Target, a DUF2750 domain-containing protein from Alphaproteobacteria: MSIAAAHYEIFYKEIAESGVVWTIRDDAGFPTSTNQSNEAAMPFWSSETRARLTIETVASYRDFTPHQLTLEVFRDRWLVGLEKDALRVGINWSGERATGFDVAPVDVRRRLASGS

Starting antibody Fv, with heavy (HC) and light (LC) chains each numbered sequentially: VH: EVQLLESGGGLVQPGGSLRLSCAASGFTFSGYSMSWVRQAPGKGLEWVSSIIFSTGNKYYADSVKGRFTISRDNSKNTLYLQMNSLRAEDTAVYYCARGSDPYLDPDEDRPVWGQGTTVTVSS VL: QAVLTQPASLSASPGASASLTCTLRSGINVGDYFIYWYQQKPGSPPQYLLRYITDSNKQQGSGVPSRFSGSKDASANAGILLISGLQSEDEADYYCMIEQSGRQVFGGGTKLTVL

All structures and binding outcomes described here are computed, not measured in a laboratory.

## Mutant 1: HC 99

Q: HC G99, in CDR-H3, has no stable contact with the target. Is HC G99E predicted to harm or help the complex?

A: It is predicted to help, and becomes the baseline. The glutamate packs against target K84 and forms a salt bridge with it. That pairing probably outweighs both the nearby negative charge of target D85 and the loss of HC S33's hydrogen bond to that aspartate.

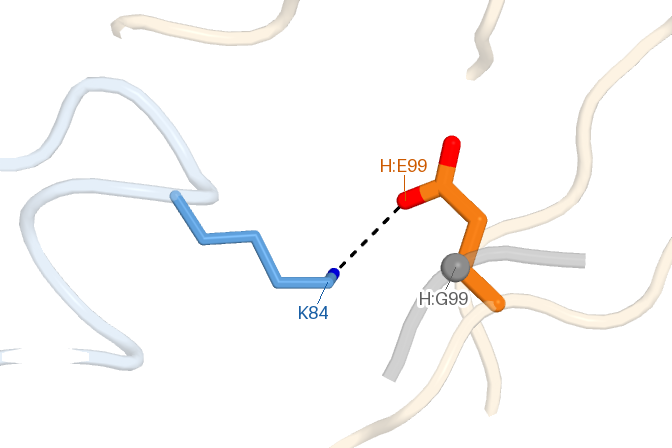
HC G99E beside target K84, with the old side chain gray, the new one orange and the target blue. Throughout, dashed lines are the polar contacts of just the one model drawn; some don't hold up in repeat predictions, and the text doesn't count them.

## Mutant 2: HC 104, LC 101 and 102

Q: In CDR-L3, LC S101 and G102 form backbone-to-backbone hydrogen bonds with target E83 and K84, respectively. HC L104, in CDR-H3, has no lasting contact in the baseline. How does predicted affinity change with HC L104E plus LC S101K and G102P?

A: It falls sharply, and no reliable bound structure emerges. Proline restricts the backbone and lacks an amide hydrogen, so it may disrupt the pairing, though either other substitution could contribute.

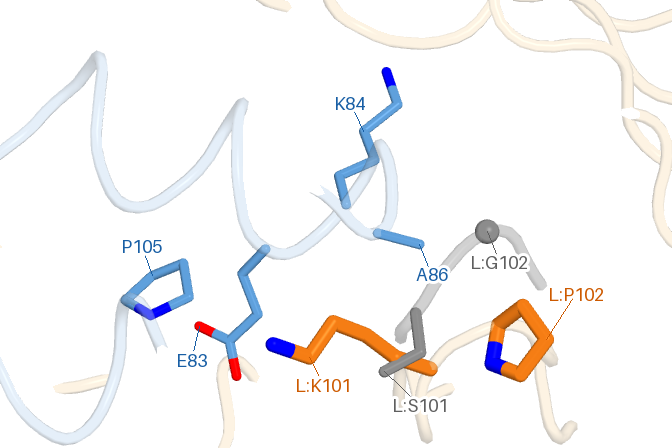
LC S101K and G102P with target E83, K84, A86 and P105.

## Mutant 3: HC 53 and 55, LC 32

Q: Consider HC F53H and T55M in CDR-H2, with LC D32Q in CDR-L1. HC F53 grazes target D85, HC T55 rests against target T32 and L87, and LC D32 forms a salt bridge with target R110. Does the combination raise, lower or preserve predicted binding?

A: It greatly lowers predicted binding. The antibody cannot be placed with confidence, so the cause is uncertain, although neutral glutamine cannot keep the salt bridge.

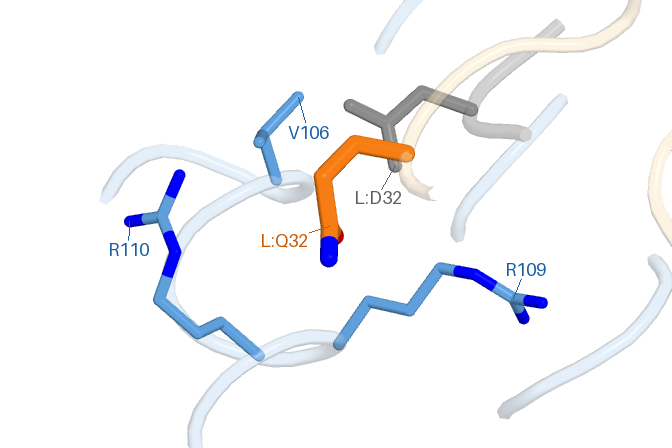
LC D32Q with target V106, R109 and R110.

## Mutant 4: HC 54, LC 54

Q: HC S54, in CDR-H2, lightly brushes target T32, D85 and L87, while LC T54, in CDR-L2, makes no consistent contact. Does a mutant with HC S54L and LC T54S gain or lose modelled affinity?

A: It gains modelled affinity and becomes the baseline. HC L54 settles against target F30, M42 and L87, while LC S54 stays unengaged. Covering this hydrophobic patch with leucine is a plausible explanation, but neither substitution is tested alone.

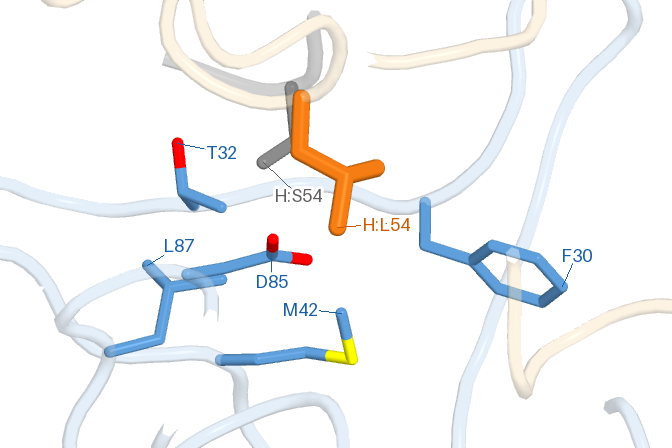
HC S54L with target F30, T32, M42, D85 and L87.

## Mutant 5: LC 99

Q: LC E99, in CDR-L3, lies against target K84. Is LC E99T a predicted upgrade?

A: No, a predicted downgrade. Threonine still meets target K84, and HC Y59 picks up target A86, but HC L54 loses target M42, and both HC L54 and T55 lose target L87. Removing a negative charge beside the lysine may weaken attraction and shift the antibody.

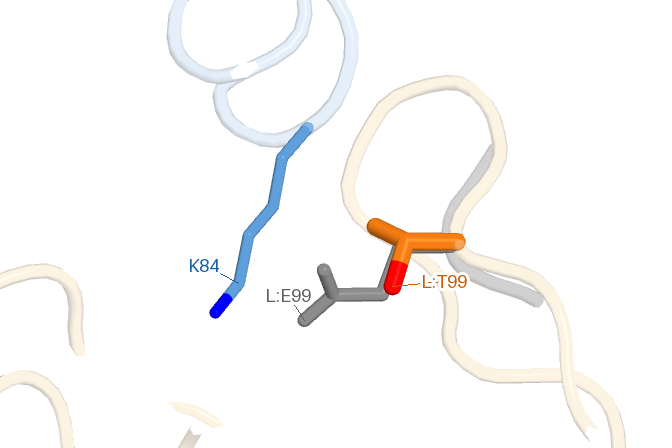
LC E99T beside target K84.

## Mutant 6: HC 33 and 103, LC 34

Q: HC Y103, in CDR-H3, packs against target W78, G81 and L82, and hydrogen-bonds to D85 and the G81 backbone. HC S33, in CDR-H1, skims target K84 and D85, and LC F34, in CDR-L1, leans on target V80. Are HC S33E, HC Y103I and LC F34V together expected to be harmful or helpful?

A: The prediction is very harmful, with no dependable model of the complex. Isoleucine lacks tyrosine's ring and hydroxyl, and the new glutamate might repel target D85, but these effects cannot be separated.

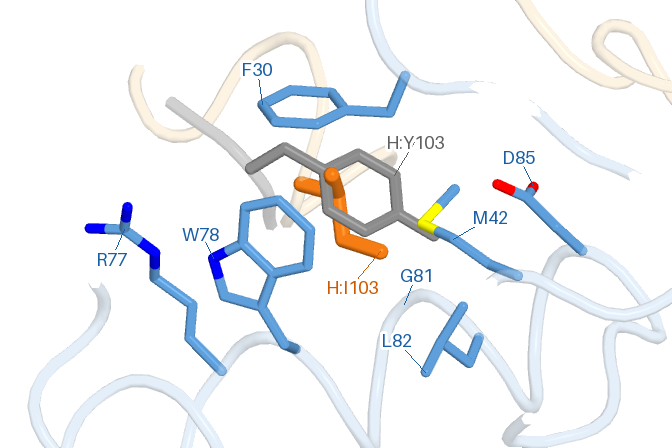
HC Y103I with target F30, M42, W78, G81, L82 and D85.

## Mutant 7: HC 100 and 101

Q: In CDR-H3, HC S100 just reaches target K84, and HC D101 just reaches target R77. What happens to predicted affinity with HC S100N and D101G?

A: It falls steeply, even though HC N100 packs against target G81 and K84 and hydrogen-bonds to the G81 backbone, and HC S33, Y59 and Y103 add contacts. HC G101 has no steady partner, and CDR-H2 loses its packing with target M42 and L87. That loss, or a loop loosened by glycine, may outweigh the gains.

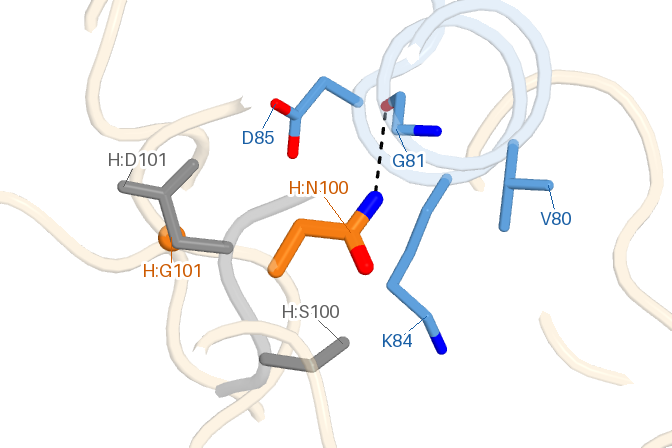
HC S100N and D101G with target V80, G81, K84 and D85.

## Mutant 8: LC 57 and 101

Q: Consider LC N57K and S101H. LC N57, in CDR-L2, sits against target D76 and hydrogen-bonds to its backbone, while LC S101 pairs backbones with target E83. Is predicted binding raised, lowered or preserved?

A: It is much lower, and no trustworthy binding geometry is found. Lysine might be repelled by target R77, or histidine might crowd the backbone pairing.

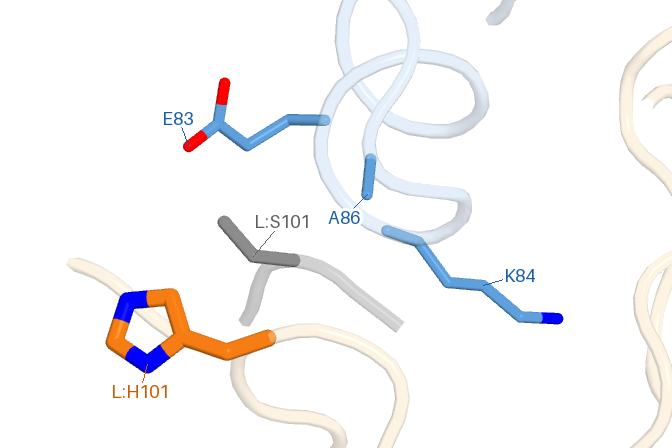
LC S101H with target E83, K84 and A86.

## Mutant 9: HC 101, LC 34

Q: HC D101 has marginal contact with target R77, and LC F34 packs against target V80. With HC D101N and LC F34S, does the antibody gain or lose computed affinity?

A: It gains computed affinity, and both substitutions join the baseline. The new residues only graze the same partners. Elsewhere, LC I53 meets target V80, HC Y103 takes over target M42 from HC L54, and LC E99 forms a salt bridge with target K84, while LC D32 loses a backbone hydrogen bond to target R109. The pair may let the interface settle into a better fit.

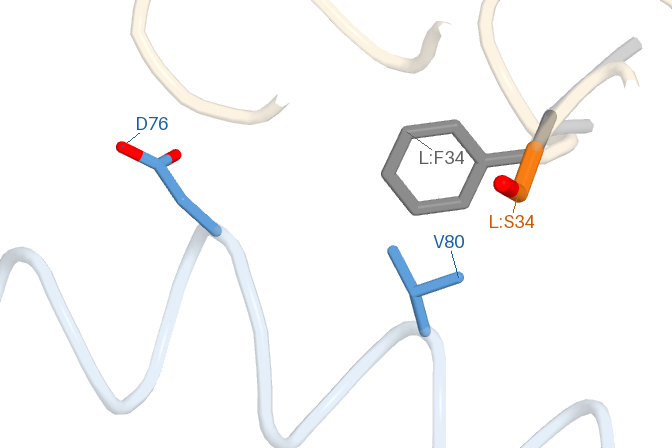
LC F34S with target D76 and V80.

## Mutant 10: LC 51 and 57

Q: Framework residue LC R51 holds a positive charge near target R77, and LC N57 hydrogen-bonds to the backbone of target D76. Is LC R51T with N57T an upgrade?

A: No, more of a predicted sidegrade, so the baseline stands. LC T51 makes no stable contact, LC T57 rests against target D76 and R77, and HC Y103 adds packing with target D85. Reduced repulsion and extra packing may roughly offset the lost hydrogen bond.

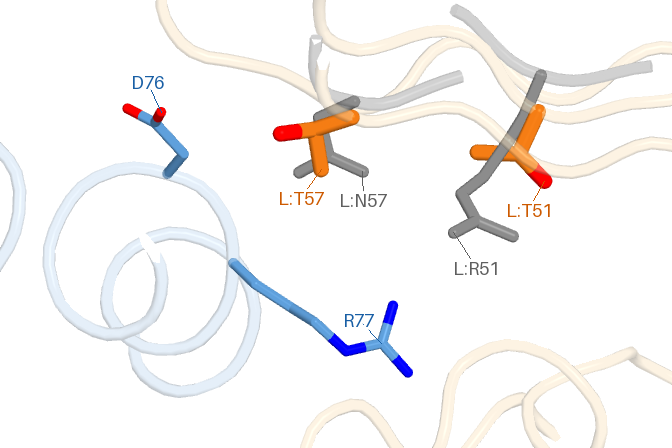
LC N57T and R51T with target D76 and R77.

## Mutant 11: LC 32, 51 and 57

Q: LC D32 now forms salt bridges with target R109 and R110. LC R51 remains near target R77, and LC N57 bonds to the target D76 backbone. Do LC D32E, R51H and N57Q harm or help the modelled complex?

A: They help it, giving a new baseline. LC E32 trades the salt bridges for packing against target V106, LC H51 has no steady partner, and LC Q57 lies along target D76 and R77. HC Y103 gains packing with target D85, which again lies near the like-charged HC E99. Losing the arginine repulsion may contribute, but mutant 10 does that too without a net gain, so the particular replacements probably matter.

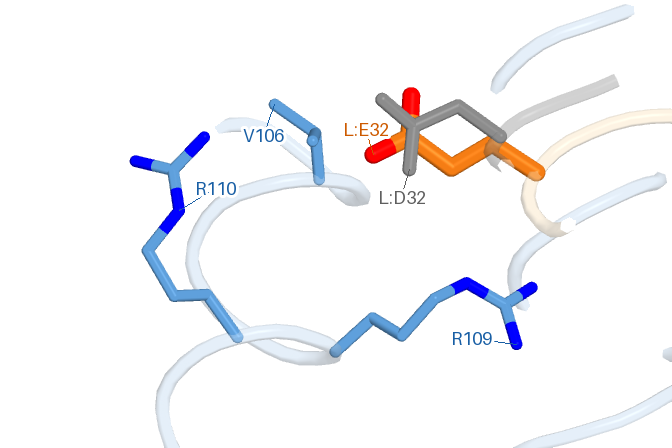
LC D32E with target V106, R109 and R110.

## Mutant 12: HC 105, LC 54 and 101

Q: HC D105, in CDR-H3, brushes target R77, and LC S54 brushes target D76. LC S101 hydrogen-bonds to target E83 through both backbone and side chain. How does predicted affinity respond to HC D105T with LC S54F and S101T?

A: It falls. HC T105 still skims target R77, LC F54 packs against target D76, and LC T101 reaches target A86 while keeping most of the bonding to E83. The contacts do not clearly explain the decline.

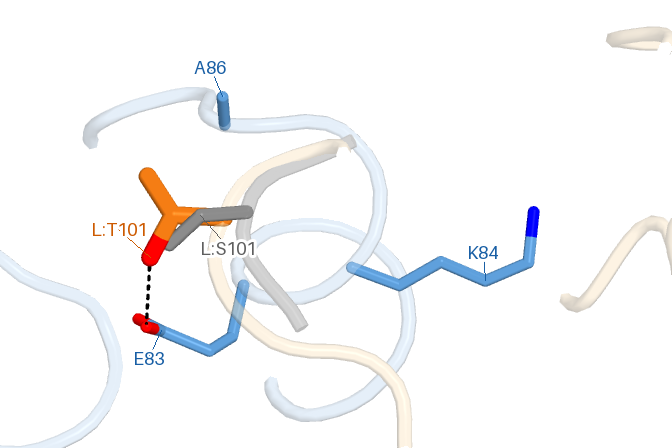
LC S101T with target E83, K84 and A86.

## Mutant 13: LC 31

Q: Consider LC G31Y, in CDR-L1, where glycine makes only glancing contact with target R109. Does it raise, lower or preserve expected binding?

A: Expected binding is roughly preserved, and the baseline keeps its glycine. Tyrosine also scarcely reaches target R109, suggesting that this position has room for bulk but gains little from it.

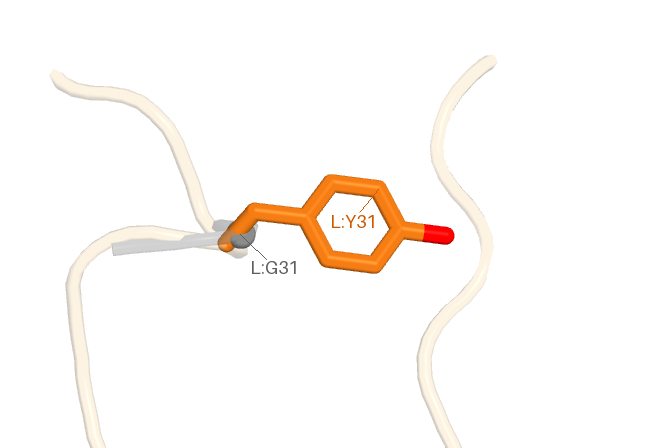
LC G31Y, with no target residue near enough to be drawn.

## Mutant 14: LC 32 and 102

Q: LC E32 rests on target V106, and LC G102 shares a backbone hydrogen bond with target K84. Does a mutant carrying LC E32Y and G102F gain or lose predicted affinity?

A: It loses a great deal. LC Y32 packs against target R109 and LC F102 against target A86, but the backbone bond to K84 disappears. Together with mutant 2, this suggests that the pairing depends on glycine's small size or flexibility, though neither mutant isolates that position.

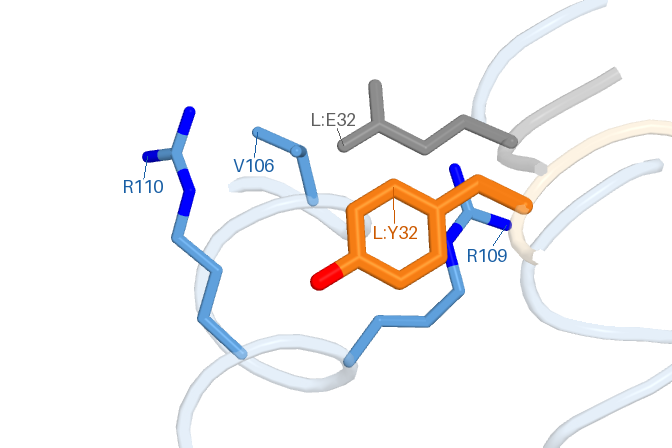
LC E32Y with target V106, R109 and R110.

## Mutant 15: HC 55 and 100

Q: HC T55 now only grazes target T32, A40 and L87, and HC S100 lightly touches target K84. Is HC T55Y with S100D an upgrade?

A: No, a large predicted downgrade. Yet HC Y55 packs against target A40 and L87 and hydrogen-bonds to the D85 and A86 backbones, while HC D100 gains a salt bridge and a backbone hydrogen bond to target K84. These contacts do not account for the result, though another acid near HC E99 and target D85 might be costly.

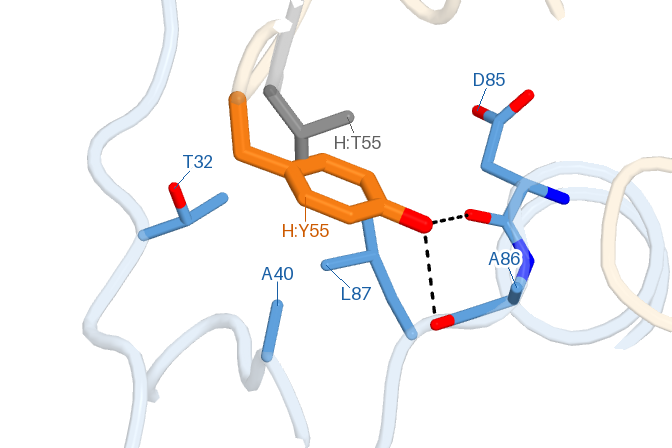
HC T55Y with target T32, A40, D85, A86 and L87.

## What the predictions favor

The best design is mutant 11, with far better predicted binding than the start. It carries HC S54L, G99E and D101N, plus LC D32E, F34S, R51H, T54S and N57Q.

Its sequence: VH: EVQLLESGGGLVQPGGSLRLSCAASGFTFSGYSMSWVRQAPGKGLEWVSSIIFLTGNKYYADSVKGRFTISRDNSKNTLYLQMNSLRAEDTAVYYCARESNPYLDPDEDRPVWGQGTTVTVSS VL: QAVLTQPASLSASPGASASLTCTLRSGINVGEYSIYWYQQKPGSPPQYLLHYISDSQKQQGSGVPSRFSGSKDASANAGILLISGLQSEDEADYYCMIEQSGRQVFGGGTKLTVL

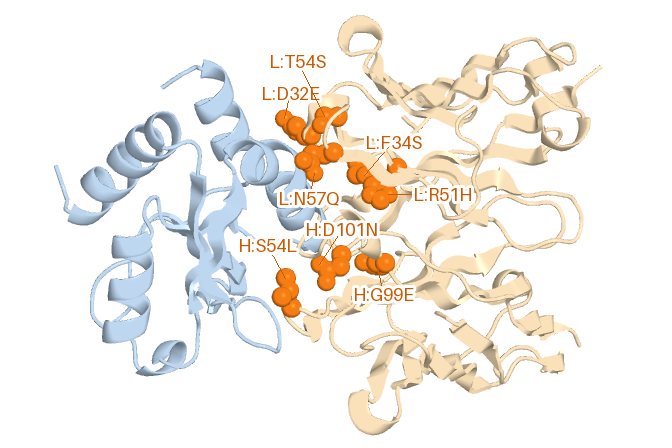
The whole final complex, with the target pale blue, the binder pale orange and side chains that differ from the start as orange spheres.

The modelled interface centers on the target's helical stretch from D76 to D85. The predictions favor acidic side chains facing its positive charges: HC E99 and LC E99 at target K84, and HC D109 at target R77. HC Y103 supplies an aromatic ring against target F30, M42, W78, G81 and L82, along with hydrogen bonds. Nonpolar packing comes from HC L54 at target L87, LC I53 at target V80, HC I52 at target D85 and HC P102 at target G81. Longer polar side chains fit at LC 32 and 57, against target V106 and D76 to R77.

The predictions also favor keeping LC S101 and G102 small, so that their backbones pair with target E83 and K84. They argue against removing the charge of LC E99 and, with less certainty because those substitutions come in groups, against replacing HC Y103 or enlarging HC T55, HC S100, LC S101 or LC G102, even when the larger residue adds contacts.